The target is a transcriptional regulator from Xanthomonas: MSLGARLKAERKRLRLTQIEMAEACGISRWAQLYFEKDINVPGGAYLLAAYAAGVDVMYVLLGQPSKIEPAALRLLTAFDRAPASTRESVLSLLGVAQQDGSR

The starting antibody Fv, numbered sequentially along each chain: VH: EVQLVESGGGLVQPGGSLRLSCAASGYTPTVNAMNWVRQAPGKGLEWVGDIFTRSGSTNYNQNFKDRFTISRDKSKNTAYLQMNSLRAEDTAVYYCARLLIIIRERREYYYWGQGTLVTVSS VL: DIQMTQSPSSLSASVGDRVTITCRASESVTTDGYSRLNWFQQKPGKAPKLLIYSGSTLQSGVPSRFSGSGSGTDFTLTISSLQPEDFATYYCHQYGDDSQAFGQGTKVEIK

The predicted pose of the binder on its target:
Amino acid sequence: MSLGARLKAERKRLRLTQIEMAEACGISRWAQLYFEKDINVPGGAYLLAAYAAGVDVMYVLLGQPSKIEPAALRLLTAFDRAPASTRESVLSLLGVAQQDGSR
Amino acid sequence: EVQLVESGGGLVQPGGSLRLSCAASGYTPTVNAMNWVRQAPGKGLEWVGDIFTRSGSTNYNQNFKDRFTISRDKSKNTAYLQMNSLRAEDTAVYYCARLLIIIRERREYYYWGQGTLVTVSS
Amino acid sequence: DIQMTQSPSSLSASVGDRVTITCRASESVTTDGYSRLNWFQQKPGKAPKLLIYSGSTLQSGVPSRFSGSGSGTDFTLTISSLQPEDFATYYCHQYGDDSQAFGQGTKVEIK
Repeated sequence: MSLGARLKAERKRLRLTQIEMAEACGISRWAQLYFEKDINVPGGAYLLAAYAAGVDVMYVLLGQPSKIEPAALRLLTAFDRAPASTRESVLSLLGVAQQDGSR
Repeated sequence: EVQLVESGGGLVQPGGSLRLSCAASGYTPTVNAMNWVRQAPGKGLEWVGDIFTRSGSTNYNQNFKDRFTISRDKSKNTAYLQMNSLRAEDTAVYYCARLLIIIRERREYYYWGQGTLVTVSS
Repeated sequence: DIQMTQSPSSLSASVGDRVTITCRASESVTTDGYSRLNWFQQKPGKAPKLLIYSGSTLQSGVPSRFSGSGSGTDFTLTISSLQPEDFATYYCHQYGDDSQAFGQGTKVEIK
């Protein structure tokens, strides 16, 4: 899928029309149409506004969803709060031995 | 809560012009459309048109497109309805109403002012 | 432009009655499972009040005796047990990319 197609998919996921998406981002409906048709590439100001409206901008730009599964988020949160020795033990258990992260 | 206050109604002769104002307060980021809706005495609601406040996009009921113009002043958070070539059948209460969509929460609101009476008669 | 047709134009009912009002759009108002269809209540001398949006979602503060159903072109507002404060005129309303429209209204009167 193209960038414009992913942007359109995100707008539809949010159940917005083009005029509503444009309103949320402070641009004309025409500019929104041209982004979705891959005629123009959206700039940073638009992408910040789209992110604030709930668009997954990593998905739009790179094709890779930015959301972390709830179970994965719980694991990362617990890992981040754990002592360094625990973090190393978890990485060792998962077979993710640190080659340069042993700093 | 959104507060909407219409002003500018009154008595006008046929063929005359009148400008209505709707001052609003509110919060972004949301989808915001300021609407003008009228109701003739004893009749139902009739949508006149809207303006999307951030983009400036406007839409009109085709019955009014040639005589009525909607605009806004972003600095005053105010929408306007310019009515020209008024006729007796334009006599109505004119409401402004704000369609507000909070995207992340999938919530919609439609807030109304109290209305302002426009009377077109000799 | 989408035309909205309500039925009936008026009805008489008693407190406690179940009331059903229908609304038909000339074209579908549902896109991607989301219906752009509202129901408003209006009492004499007052501005309309939003009861239901997106076809079936109750607005905050609206009593649960009100419900909305339908999709596409056909929608229904139901009042399960009419109360004295429910005698009013009810409007369906659609909004889209470039226009909005109200139904002609249904007046609910005391019998």

All structures and binding outcomes here are predictions from modeled complexes, not measurements.

Quick sanity check on light-chain D32E: gain, loss, or wash?

Prediction: A wash. Light-chain Asp32, in CDR-L1, forms a salt bridge with the target's Lys12. The longer glutamate keeps the charge but only grazes target Lys12 and Arg15, so that bridge may contribute little. The starting design remains the current lead.

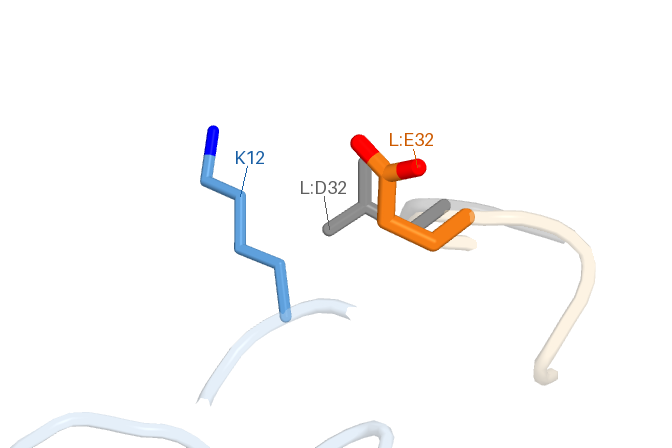
Light-chain D32E beside target Lys12, with the old side chain gray, the new one orange and target residues blue. Here and below, any dashes link polar atoms that lie close in one sampled model; a bond that most other predictions lack is treated as absent in the text.

Would you expect heavy-chain V31A to destabilize the binder–target complex?

Prediction: Yes, severely. Heavy-chain Val31, in CDR-H1, rests against Glu20 and Glu23 on a target helix. With alanine, no reliable bound arrangement emerges. Valine's branched side chain probably fills space that a lone methyl group cannot.

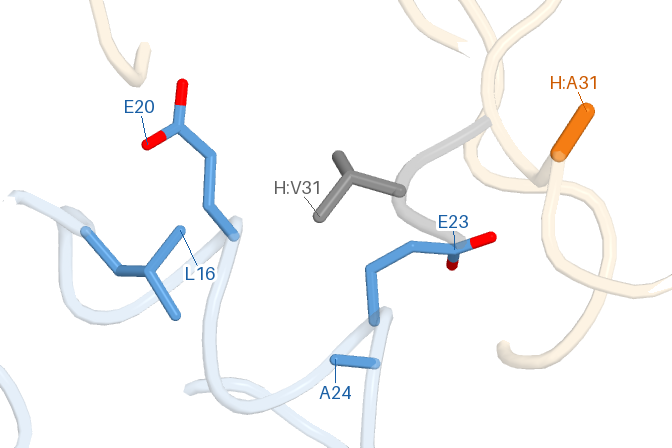
Heavy-chain V31A, overlaid on the earlier pose, with target Leu16, Glu20, Glu23 and Ala24.

If heavy-chain N32R were made, would binding to the target suffer?

Prediction: Yes, binding would suffer. Heavy-chain Asn32, in CDR-H1, only brushes target Glu23. Arginine might seem a natural partner for that acid, but the variant's placement is uncertain. Its long side chain may be too much for this spot.

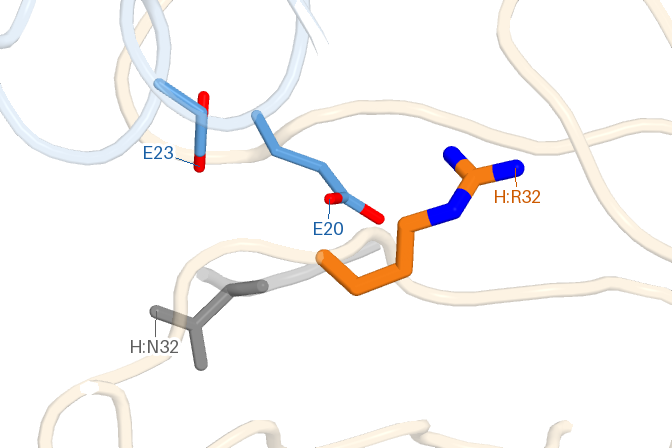
Heavy-chain N32R with target Glu20 and Glu23.

Does light-chain Y34G cost us anything in binding to the target?

Prediction: Yes, a great deal. Light-chain Tyr34, in CDR-L1, lies against Arg15 in a target loop. An aromatic ring offers arginine a broad surface to lean on. Glycine removes it and may loosen the binder's loop, which could explain why the variant finds no convincing fit.

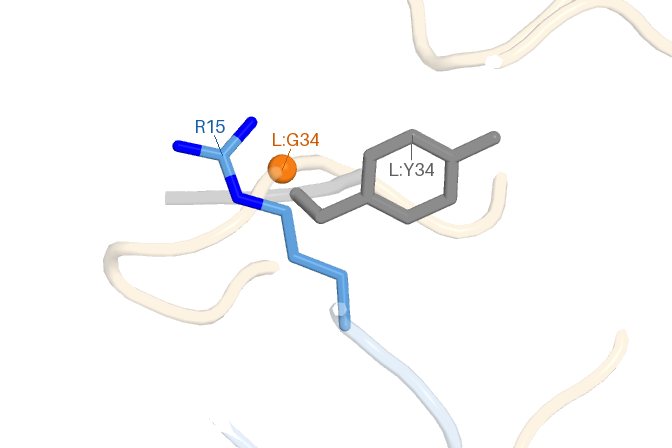
Light-chain Y34G, overlaid on the earlier pose, with target Arg15.

Quick sanity check on heavy-chain T53I: gain, loss, or wash?

Prediction: A wash. Heavy-chain Thr53, in CDR-H2, hydrogen-bonds to target Glu23 through its own backbone, and isoleucine does the same. The threonine hydroxyl therefore seems dispensable. The current lead keeps threonine.

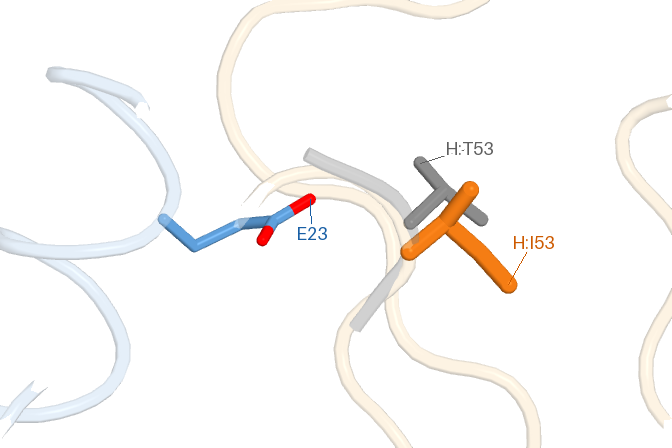
Heavy-chain T53I with target Glu23.

Would you expect heavy-chain F52W to destabilize the complex?

Prediction: No, the complex is likely stabilized. Heavy-chain Phe52, in CDR-H2, sits against target Ile19 and Glu23. Tryptophan keeps these contacts and reaches Glu20 too, so its larger ring plausibly covers the helix better.

Elsewhere, light-chain Asp97 gains a hydrogen bond to the backbone of target Ile19 and close contact with target Arg29, while heavy-chain Arg104 loses its hydrogen bond to the backbone of target Ala52. This variant becomes the current lead.

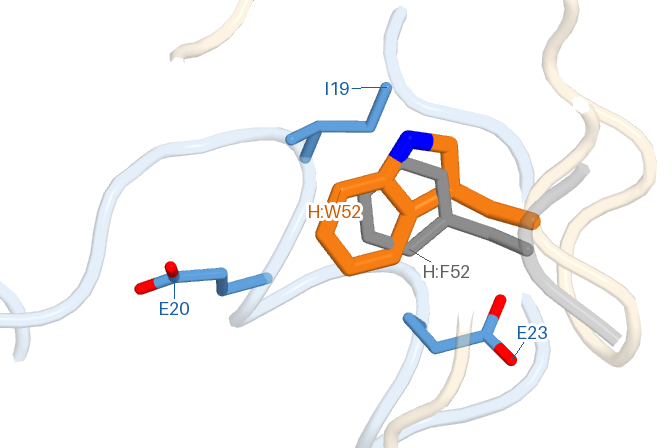
Heavy-chain F52W with target Ile19, Glu20 and Glu23.

If heavy-chain R106D were made, would binding suffer?

Prediction: Yes, badly. In the current lead, heavy-chain Arg106 of CDR-H3 only skims target Arg15 and Leu16, and these slight contacts do not explain so large a loss. The aspartate variant cannot be placed reliably. One possibility is that the region near target Glu20 prefers a long, positive side chain.

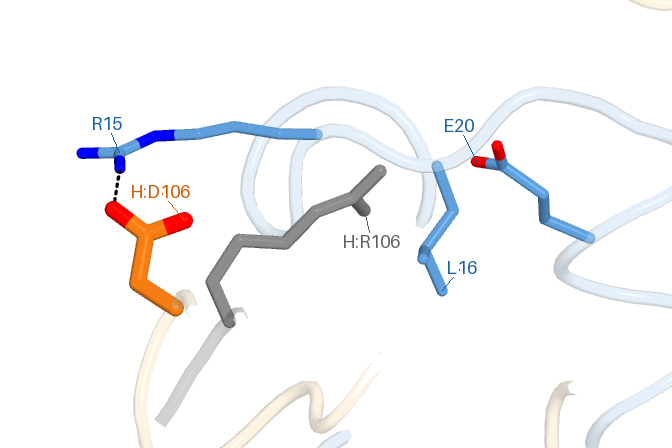
Heavy-chain R106D with target Arg15, Leu16 and Glu20.

Does heavy-chain S55E cost us anything in binding?

Prediction: Yes, the cost is large. Heavy-chain Ser55, in CDR-H2, hydrogen-bonds to target Glu23 through both backbone and side chain. Glutamate adds bulk and cannot replace the hydroxyl as a donor, likely reasons why no dependable complex emerges.

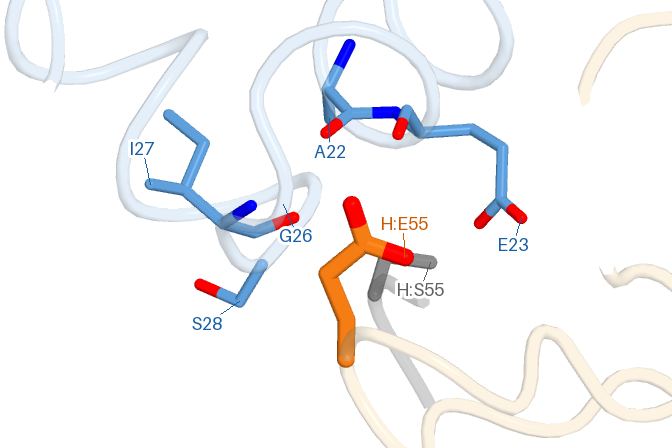
Heavy-chain S55E, overlaid on the earlier pose, with target Ala22, Glu23, Gly26, Ile27 and Ser28.

Quick sanity check on heavy-chain S57D: gain, loss, or wash?

Prediction: A gain. Heavy-chain Ser57, also in CDR-H2, touches target Ile19. Aspartate keeps that contact, extends to target Ser28 and Arg29, and hydrogen-bonds to the Arg29 backbone. A carboxylate is a good acceptor for a backbone NH, and the nearby positive charge may help.

Heavy-chain Asn59 also gains a hydrogen bond to target Arg29, though light-chain Asp97 no longer nestles against target Ile19 and Arg29. The current lead now carries heavy-chain F52W+S57D.

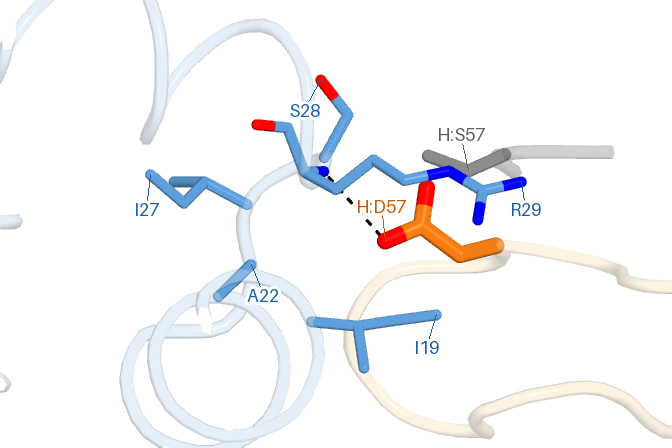
Heavy-chain S57D with target Ile19, Ala22, Ile27, Ser28 and Arg29.

Would you expect heavy-chain S55R to destabilize the complex?

Prediction: Yes, severely. Arginine could in principle pair with target Glu23, yet replacing heavy-chain Ser55 again leaves no credible bound arrangement. Since both charges fare poorly, serine's compact hydrogen-bonding geometry probably matters more than charge complementarity.

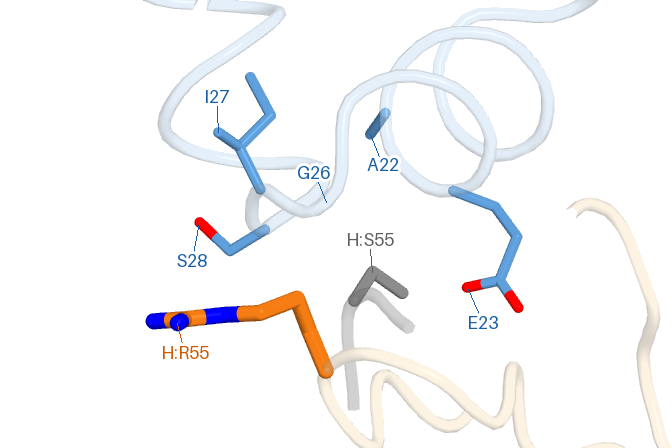
Heavy-chain S55R with target Ala22, Glu23, Gly26, Ile27 and Ser28.

If light-chain R36Q were made, would binding suffer?

Prediction: Yes, greatly. Light-chain Arg36, in CDR-L1, hydrogen-bonds to the backbone of target Arg15, lies along Thr17 and forms a salt bridge with Glu20. With glutamine, the binder's position is uncertain. Shorter and neutral, it presumably cannot tie the target's loop and helix together in the same way.

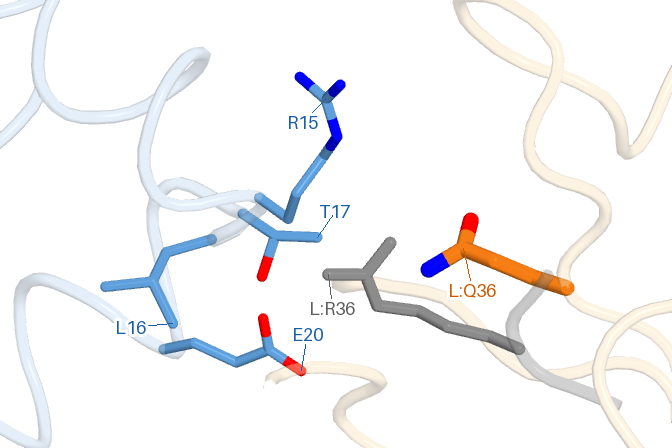
Light-chain R36Q with target Arg15, Leu16, Thr17 and Glu20.

Does heavy-chain R106F cost us anything in binding?

Prediction: Yes, much is lost. In the current lead, heavy-chain Arg106 now hydrogen-bonds to the backbone of target Arg15 and makes a salt bridge with Glu20. Phenylalanine's ring can do neither, and the variant has no trustworthy fit. Together with the aspartate result, this suggests a need for a positively charged hydrogen-bond donor.

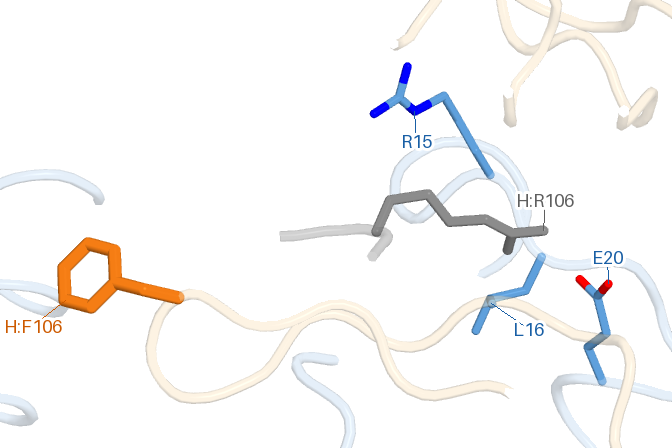
Heavy-chain R106F, overlaid on the earlier pose, with target Arg15, Leu16 and Glu20.

Quick sanity check on heavy-chain S55D: gain, loss, or wash?

Prediction: A large loss. Aspartate is closer to serine in size, but it too fails to yield a reliable complex. It replaces the hydroxyl that bonds to target Glu23 with a like charge. Being short is evidently not enough, and the site seems to need a small, neutral donor.

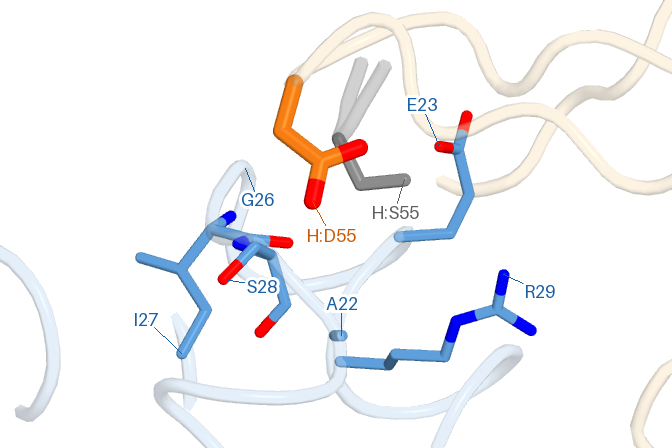
Heavy-chain S55D, overlaid on the earlier pose, with target Ala22, Glu23, Gly26, Ile27, Ser28 and Arg29.

Would you expect heavy-chain V31W to destabilize the complex?

Prediction: Yes, severely. Heavy-chain Val31 now sits against target Glu23 and Ala24, and with tryptophan the binder finds no convincing position. As alanine also does poorly, this looks like a snug space suited to a medium-sized side chain.

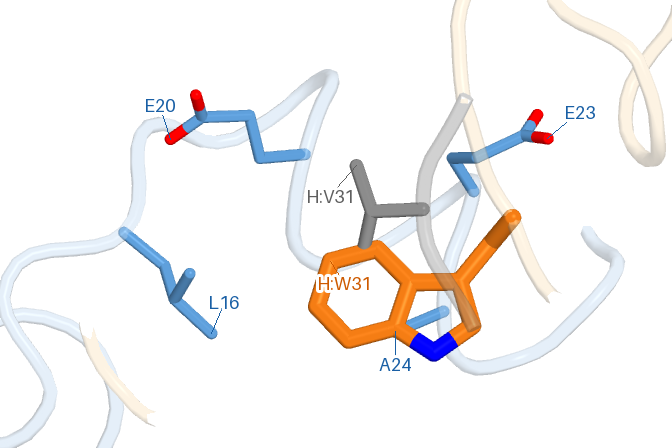
Heavy-chain V31W with target Leu16, Glu20, Glu23 and Ala24.

If heavy-chain N32S were made, would binding suffer?

Prediction: No, binding would actually improve. In the current lead, the backbone of heavy-chain Asn32 hydrogen-bonds to target Glu23, and serine keeps that bond. The contacts thus do not explain the gain, though a smaller side chain may ease the loop's fit, consistent with the loss for arginine. This swap is carried forward.

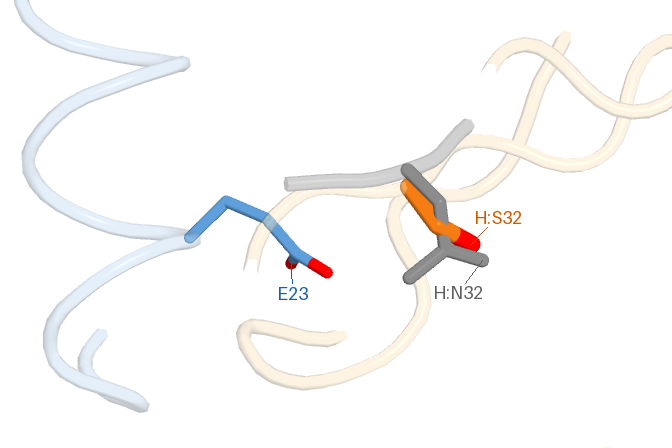
Heavy-chain N32S with target Glu23.

The best design overall carries heavy-chain N32S+F52W+S57D. It is predicted to bind far better than the start, with a confidently modeled interface: VH: EVQLVESGGGLVQPGGSLRLSCAASGYTPTVSAMNWVRQAPGKGLEWVGDIWTRSGDTNYNQNFKDRFTISRDKSKNTAYLQMNSLRAEDTAVYYCARLLIIIRERREYYYWGQGTLVTVSS VL: DIQMTQSPSSLSASVGDRVTITCRASESVTTDGYSRLNWFQQKPGKAPKLLIYSGSTLQSGVPSRFSGSGSGTDFTLTISSLQPEDFATYYCHQYGDDSQAFGQGTKVEIK

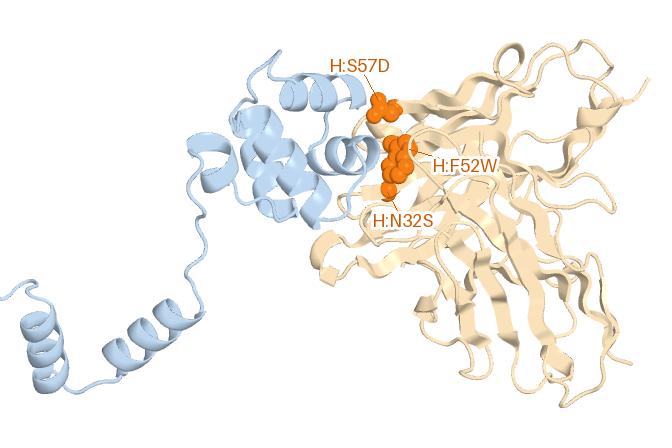
The final complex, with the target pale blue, the binder pale orange and side chains that differ from the start as orange spheres.

The predictions favor a binder centered on target Glu23, which takes hydrogen bonds from the backbone of heavy-chain residues 32, 53, 54 and 55 and from the Ser55 hydroxyl. Around it, they favor a small, neutral donor at heavy-chain 55, a small residue at 32, a valine-sized one at 31 and a broad aromatic at 52 covering target Ile19, Glu20 and Glu23. Heavy-chain 53 accepts threonine or isoleucine.

Charges are favored where they have specific partners. Heavy-chain Arg106 and light-chain Arg36 each link target Glu20 to the backbone of target Arg15, while heavy-chain Asp57 meets the backbone of target Arg29. Light-chain Tyr34 supplies a ring for target Arg15, and light-chain 32 accepts either acid near target Lys12.

The predictions argue against either charge at heavy-chain 55, arginine at heavy-chain 32, much smaller or larger residues at heavy-chain 31, and giving up the light-chain Tyr34 ring or either arginine that pairs with target Glu20.